Q: The target is Secretion system protein E from unclassified Candidatus Bathyarchaeota.

Target sequence: MVKGKRSLGKLRQSLANLGQKLSKLKFWKSEKVKYVPSAPPKPLPRGYKVVERYPLYEPFVHIAIVQNPRTGEFKYIIDELQLDTLEQGVYDRILDILLAEIRSPKEEIVDPREFFDREARKIVSKYRISLGWLPEVSWSKILYHAERDLVGYGESIP

Starting minibinder: EKFLLYFHKNGGFFGLIFIIKKIAKIKDKKKRDEYLEQVKEESKKLSPVAQKLINKAIEEVKKQ

Folding the sequences together gives this model.
């Protein structure tokens, strides 16, 4: 009898379903993506230990399956790469300018991620926006967040 | 109605942004605001970040 605990098998199935939804996203494919550091692990909930850890989308999303050995309860943690303060400010500024200046294309948008990438690069160039020390790394992170927020899913990701 | 069709055809965030820009050209403020409310309702299907951006764009049009 499982006393309010989800089995590991059911948890893995739920994460596989999430992984399938995330696999529909197109990640930034420049050669610099391999230099993007992975998200640091979040602190574990009190009393929990890591059972399994794996990437869903290198380097942006990792999963940690954790268990409280006292209760047997399983949980999952999503470790998602976050924008730092500069990157967040740049992302916010790009979005503000995009809203103000973007024009409807004559043809239907076939690839909204590519559309965002092109328009955002025009904005960065036009306004000479600085991405800081590792611009290719920061840009990859910004594109991942933009795809998550604007292009891929209209639905929340846990 | 024509605005909602454009949204369904293109889908998602960018579709709504382009619809808002078309609605902004409507001279009748009462009709304009009525269509903006329809866009706001449709935006509830989007991510929280996208909803915030849509609401910001709507409020900018209402300032006219």

A: All the structures and binding outcomes here are computational estimates, and none has been measured.

Q: The binder's Lys56, on helix 4, forms a salt bridge with target Asp96 and rests against Leu99. What does swapping lysine 56 to histidine do?

A: It is predicted to weaken binding. His56 has no steady contact with the target, although binder Phe13 now reaches target Leu99. Histidine is shorter than lysine and mostly uncharged, so the lost salt bridge is the likely cause.

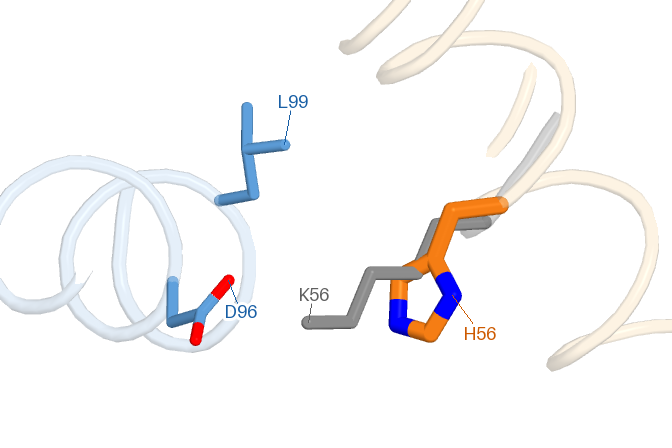
Lysine 56 to histidine, with the old side chain in gray, the new one in orange, and target Asp96 and Leu99 in blue. The close-ups each come from a single predicted structure, whose polar contacts are dashed; a bond that most other predictions lack is treated as absent in the text.

Q: On the same helix, binder Val49 sits against target Asp149. How about valine 49 to histidine?

A: This variant is less likely to bind, by the model. His49 keeps touching target Asp149, adds a hydrogen bond to it and reaches Tyr91, so the contacts alone don't explain the result. The spot may suit valine's compact, nonpolar shape better.

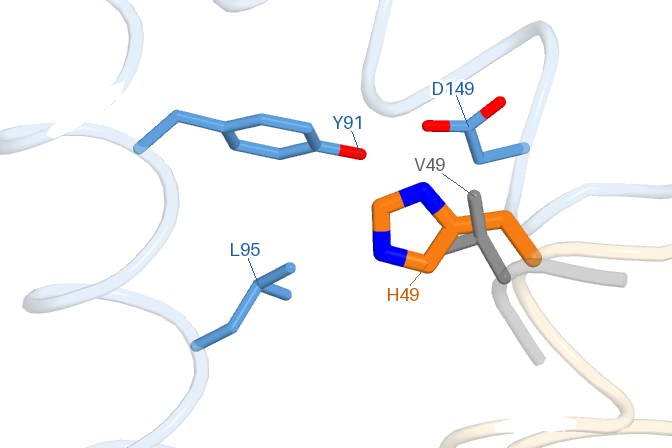
Valine 49 to histidine, beside target Tyr91, Leu95 and Asp149.

Q: Phe14, on binder helix 2, lies among target Leu98, Ile102, Ile109, Pro112, Phe115 and Phe116. What comes of phenylalanine 14 to isoleucine?

A: The swap is predicted to be very harmful. Ile14 touches only target Phe115, and new contacts from binder Lys45 and Leu46 to target Tyr153 don't compensate. Isoleucine is also hydrophobic, but it probably lacks the reach and broad ring needed to fill this pocket.

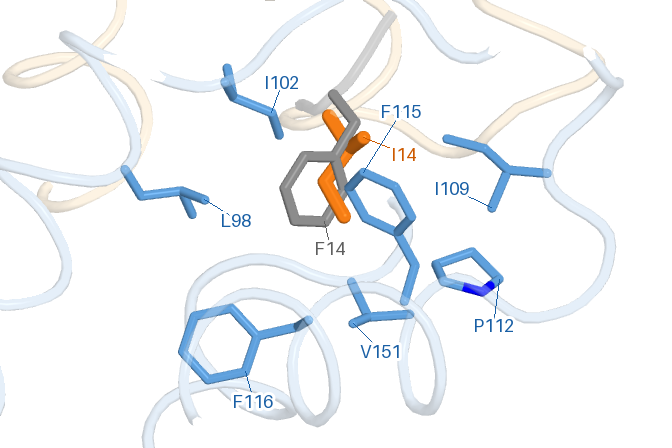
Phenylalanine 14 to isoleucine, among target Leu98, Ile102, Ile109, Pro112, Phe115, Phe116 and Val151.

Q: Neither Ile19 on binder helix 2 nor Ala57 on helix 4 has a steady target contact. What about isoleucine 19 to alanine together with alanine 57 to glycine?

A: The pair is predicted to strengthen binding, and this variant becomes the parent for further swaps. Ala19 stays off the target, and Gly57 only grazes target Leu99. Binder Lys21 gains a hydrogen bond to the backbone of target Ala100 and stops touching Ile102, while binder Ile17 and Leu53 ease off target Leu99. Smaller residues may let the helices settle differently, but neither swap can be credited alone.

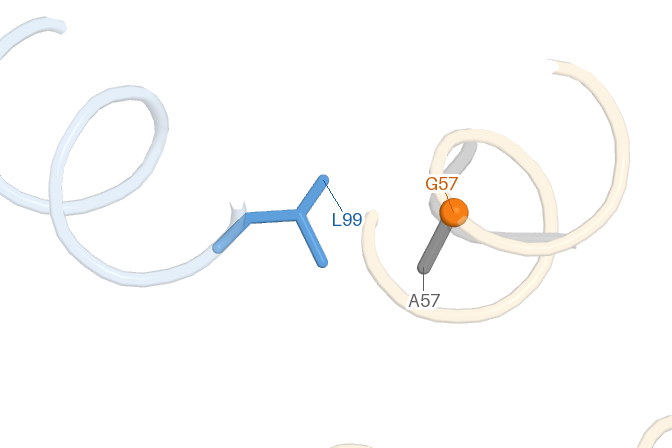
Alanine 57 to glycine, near target Leu99.

Q: Binder Phe18, on helix 2, covers the target loop residues Ile102, Arg103, Ser104, Pro105 and Ile109, along with Phe115. How does phenylalanine 18 to valine fare?

A: By the model, it is less likely to bind than the parent. Val18 reaches only target Pro105. Binder Ile17 and Lys21 pick up target Ile102, while binder Phe14 loses it and gains target Leu150. Valine seems too small to support the loop as the ring does.

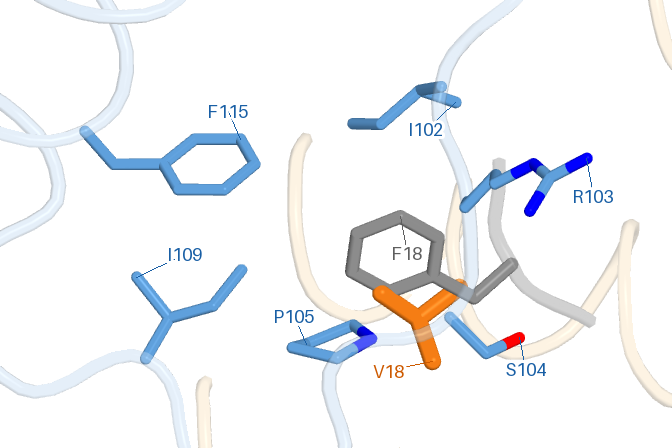
Phenylalanine 18 to valine, with target Ile102, Arg103, Ser104, Pro105, Ile109 and Phe115.

Q: In this parent, binder Phe14 touches target Ile102, Ile109, Pro112, Phe115 and Phe116. What does phenylalanine 14 to isoleucine do here?

A: Again it is predicted to weaken binding greatly. Ile14 retains just target Pro112 and Phe115. The same result in both backgrounds suggests that the pocket needs a large side chain, probably an aromatic one.

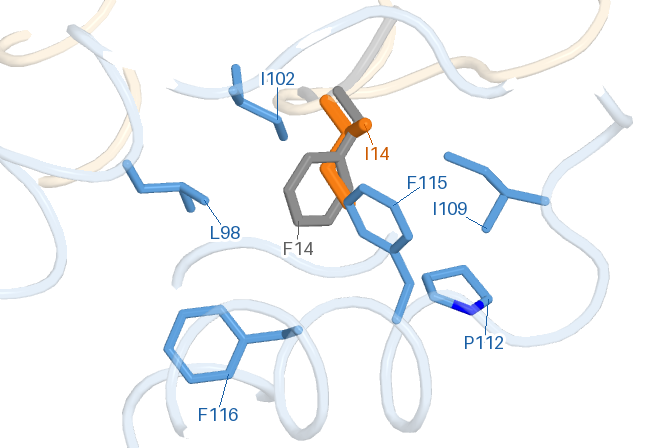
Phenylalanine 14 to isoleucine, with target Leu98, Ile102, Ile109, Pro112, Phe115 and Phe116.

Q: On binder helix 2, Phe13 leans on target Leu150, and Phe18 covers the target loop and Phe115. What about phenylalanine 13 to tryptophan plus phenylalanine 18 to asparagine?

A: That variant is far less likely to bind, by the model. It cannot be placed reliably on the target, so its contacts are unknown. Small, polar asparagine probably gives up nonpolar packing, and tryptophan may crowd its site, but their effects can't be separated.

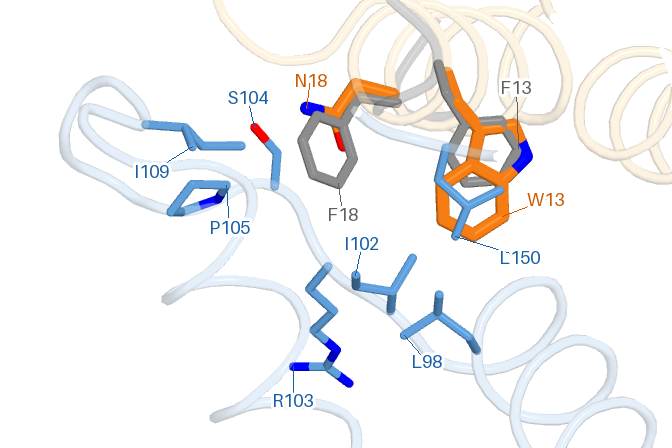
Phenylalanine 13 to tryptophan and phenylalanine 18 to asparagine, laid onto the parent's pose, with target Leu98, Ile102 through Pro105, Ile109 and Leu150.

Q: Lys21, on binder helix 2, hydrogen-bonds to the backbone of target Leu99 and Ala100, and binder Val49 touches target Asp149. What happens with lysine 21 to arginine and valine 49 to leucine?

A: Together they are predicted to be very harmful. Arg21 bonds to the target backbone at Leu99 and Ile102 and lies against Ile102, while Leu49 touches target Tyr91 and Asp149. Binder Phe13 and Ile17 gain target Leu99, and binder Phe14 trades target Pro112 for Leu98. On helix 4, Leu53 loses target Leu95 and Lys56 loses target Leu99. The bulkier residues may shift the binder's seating, though either could be responsible.

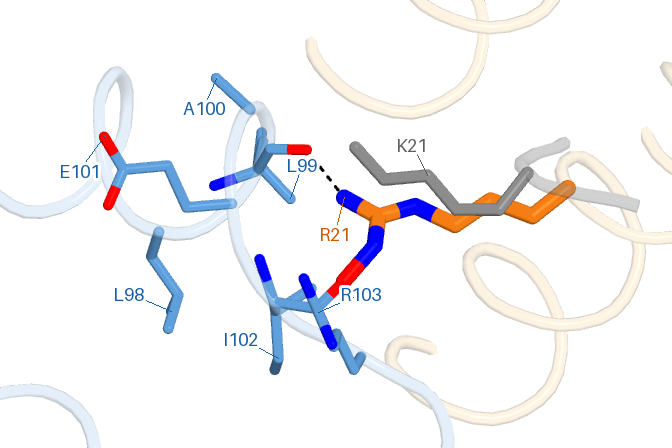
Lysine 21 to arginine, alongside target Leu98 through Arg103.

Q: Binder Lys56 still pairs with target Asp96 and touches Leu99. What does lysine 56 to leucine do?

A: Binding is predicted to weaken. Leu56 keeps the contact with target Leu99 but cannot form the salt bridge. Taken with the histidine variant, this suggests that the charge matters here and that nonpolar contact can't replace it.

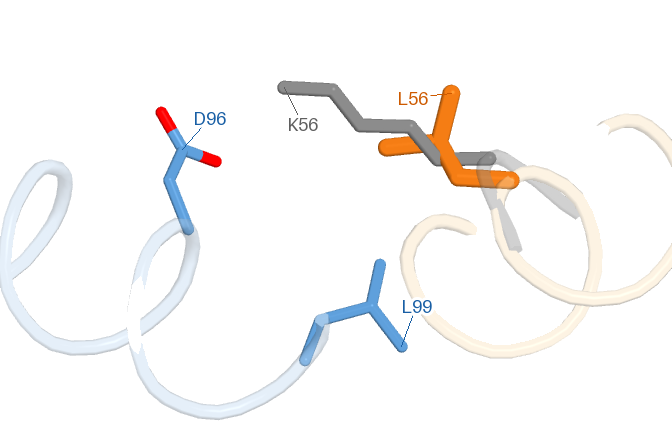
Lysine 56 to leucine, next to target Asp96 and Leu99.

Q: Ile17, on binder helix 2, only brushes target Leu99 and Ile102. And isoleucine 17 to valine?

A: It is predicted to be harmless, with no clear gain, so the parent keeps isoleucine. Val17 settles against target Leu99, binder Phe14 gains target Leu98, and binder Lys21 gains target Ile102. This lightly engaged position apparently can spare a carbon.

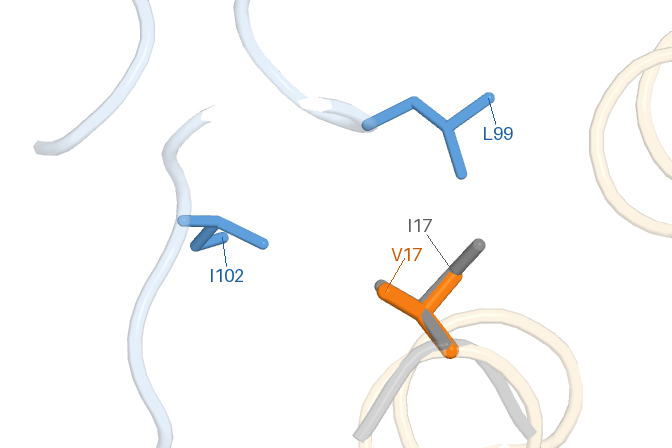
Isoleucine 17 to valine, near target Leu99 and Ile102.

Q: Lys45, on binder helix 3, has no lasting contact with the target. What about lysine 45 to histidine?

A: Predicted binding is about the same, and the swap is not kept. His45 finds no steady partner either, which probably explains the indifference.

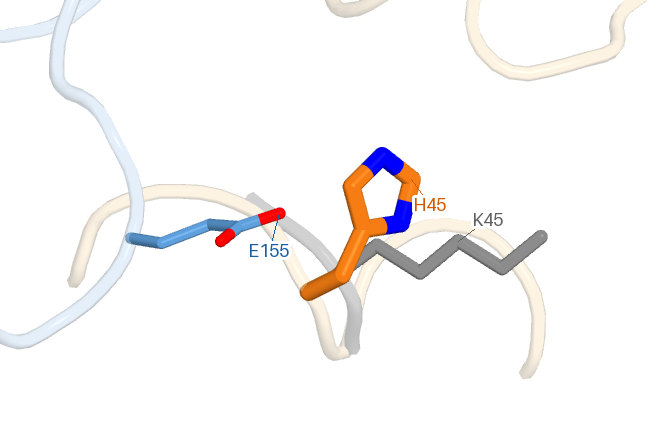
Lysine 45 to histidine, with target Glu155.

Q: Ser47, in a binder loop, touches target Asp149 and hydrogen-bonds to its backbone, while binder Lys56 meets target Asp96 and Leu99. How does serine 47 to aspartate fare with lysine 56 to histidine?

A: The combination is predicted to weaken binding sharply, and no trustworthy bound arrangement emerges. His56 alone is predicted to be harmful in the starting design. Asp47 may add repulsion from target Asp149, but no variant tests it alone.

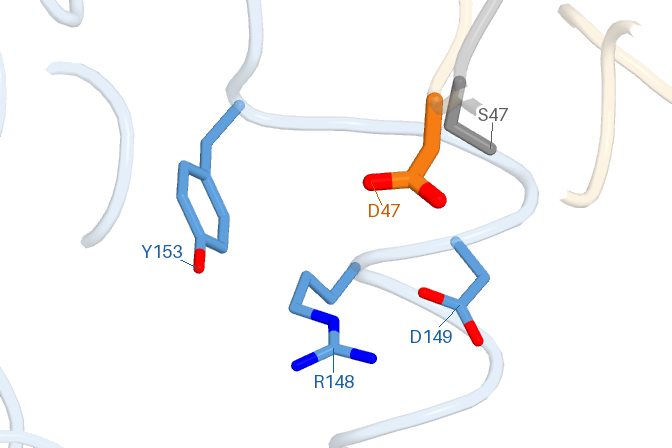
Serine 47 to aspartate, with target Arg148, Asp149 and Tyr153.

Q: Back at binder Val49, against target Asp149, what does valine 49 to proline do?

A: It makes the design less likely to bind, by the model. Pro49 still touches target Asp149, but binder Ser47 no longer nestles against that residue. Proline's rigid ring may reshape the junction between the loop and helix 4.

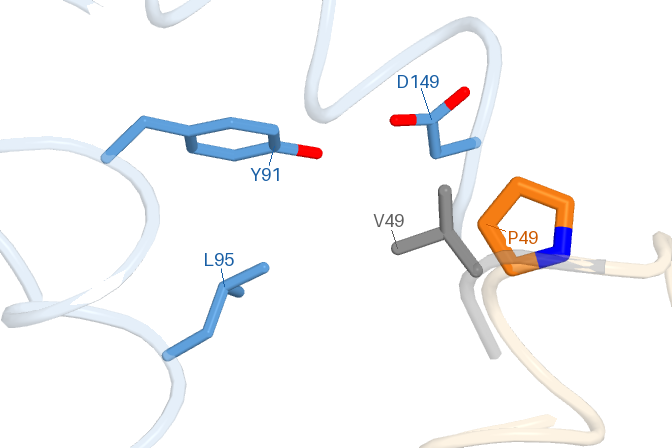
Valine 49 to proline, beside target Tyr91, Leu95 and Asp149.

Q: Asn10, on binder helix 1, makes no steady target contact. What comes of asparagine 10 to tyrosine?

A: This swap is predicted to be helpful, and the variant becomes the parent. Tyr10 lies against target Ser104, Pro105 and Ile109 and hydrogen-bonds to the Pro105 backbone. Binder Lys9 now touches target Glu108 and forms a backbone-to-backbone hydrogen bond with Ile109. Binder Phe18 gives up target Ile109, and binder Lys21 regains target Ile102. Tyrosine probably suits this loop by offering a ring to its nonpolar parts and a hydroxyl to its exposed backbone.

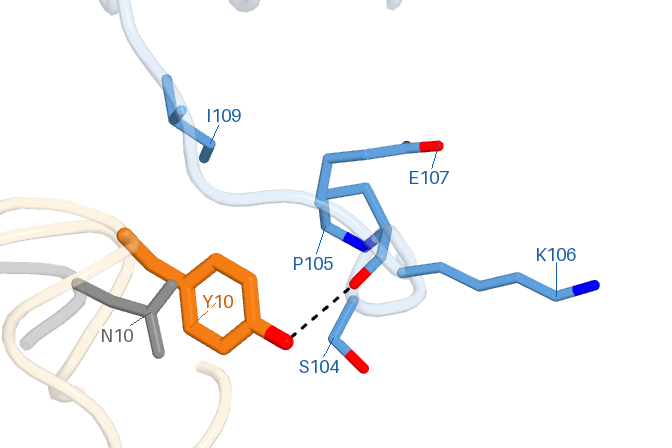
Asparagine 10 to tyrosine, with target Ser104, Pro105, Lys106, Glu107 and Ile109.

Q: Binder Phe3, also on helix 1, has no regular partner on the target. What about phenylalanine 3 to alanine?

A: The swap is predicted to be harmful. Ala3 has no partner either, so the contacts offer no explanation. The ring may help hold the binder's own fold together.

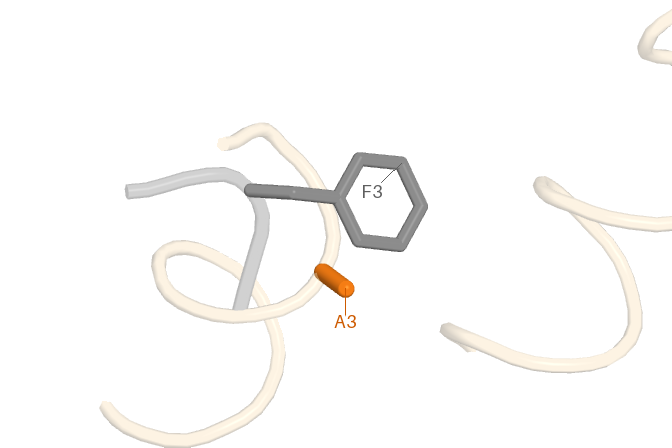
Phenylalanine 3 to alanine, with no target residue close enough to draw.

Q: Binder Phe13 touches target Leu150, and binder Val49 touches target Asp149. What happens with phenylalanine 13 to leucine plus valine 49 to methionine?

A: By the model, the variant is much less likely to bind. Leu13 keeps target Leu150, Met49 touches target Leu95 and Asp149, and binder Ile17 and Leu53 gain target Leu99. These contacts don't account for the drop. A poorer fit at position 49 would agree with the other variants there, but losing the Phe13 ring may matter too.

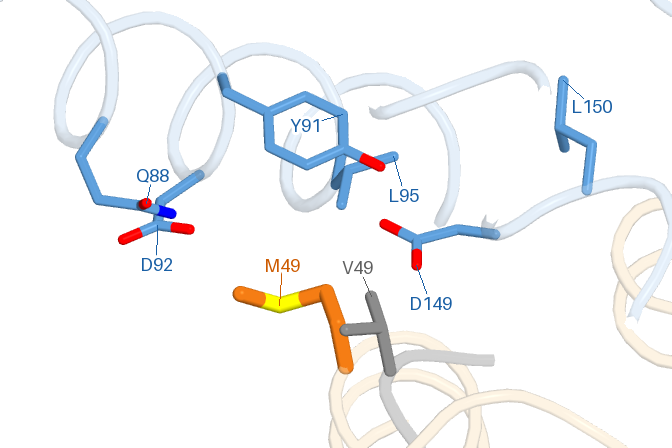
Valine 49 to methionine, among target Gln88, Tyr91, Asp92, Leu95, Asp149 and Leu150.

Q: Lys40, on binder helix 3, has no steady hold on the target. And lysine 40 to arginine?

A: It is predicted to be neutral, and the parent stays as it is. Arg40 keeps the positive charge and likewise stays off the target, so the interface probably feels little difference.

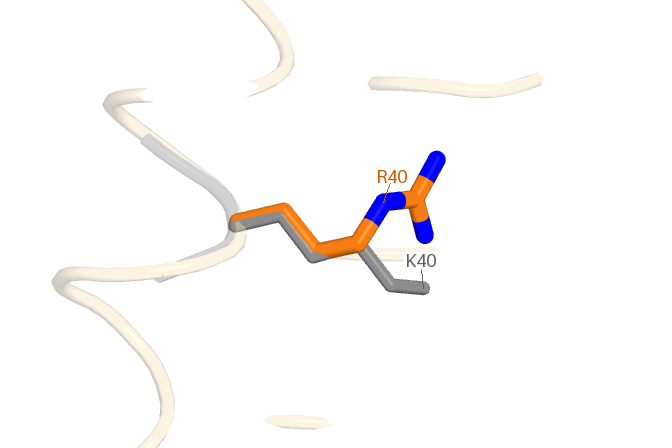
Lysine 40 to arginine, with no target residue within drawing range.

Q: Binder Lys9, on helix 1, touches target Glu108 and shares a backbone hydrogen bond with Ile109. What does lysine 9 to histidine do?

A: It is predicted to weaken binding. His9 holds neither contact, and binder Tyr10 loses target Ser104, though binder Phe18 regains target Ile109. Lysine's attraction to the acidic Glu108 may help position the target loop, so even a backbone bond could depend on the side chain.

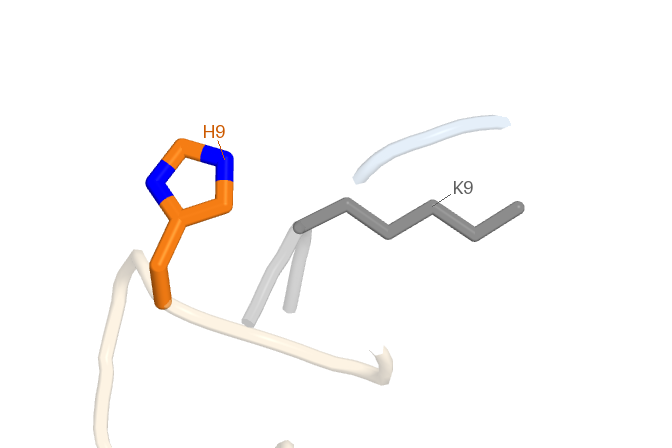
Lysine 9 to histidine, with the parent laid onto the variant's pose and no target residue near enough to draw.

Q: Which design is best overall?

A: It is the one carrying isoleucine 19 to alanine, alanine 57 to glycine and asparagine 10 to tyrosine. By the model, it is far more likely to bind than the starting design, and its interface is predicted with confidence.

Final sequence: EKFLLYFHKYGGFFGLIFAIKKIAKIKDKKKRDEYLEQVKEESKKLSPVAQKLINKGIEEVKKQ

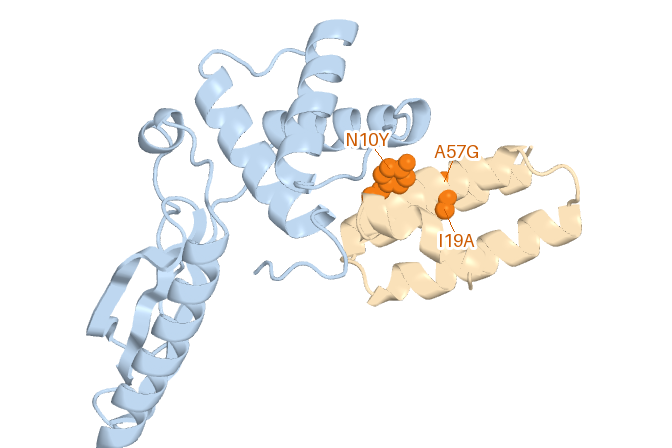
The whole final complex, with the target in pale blue, the binder in pale orange and the side chains that differ from the start as orange spheres.

Q: What does this target want from a binder?

A: The predictions favor aromatic rings in and around its hydrophobic pocket. Binder Phe14 sits among target Leu98, Ile102, Ile109, Phe115 and Phe116, and binder Phe18 covers the target loop from Ile102 to Pro105. Binder Tyr10 extends that cover and bonds to the loop's backbone.

Around this core, they favor lysine at binder position 56 for target Asp96, lysine at 9 beside target Glu108, and compact valine at 49 against target Asp149. Binder Lys21 and Ser47 bond to the target backbone, and binder Phe13 and Leu53 meet target Leu150 and Leu95 respectively, though none of these roles is tested alone. The small binder residues Ala19 and Gly57 are favored as a pair.

The predictions argue against shrinking binder Phe14 or Phe18, removing the charge at 9 or 56, replacing Val49, or trimming Phe3 merely because it lies off the interface. They tolerate the swaps at 17, 40 and 45, and they do not favor a variant simply for touching more of the target.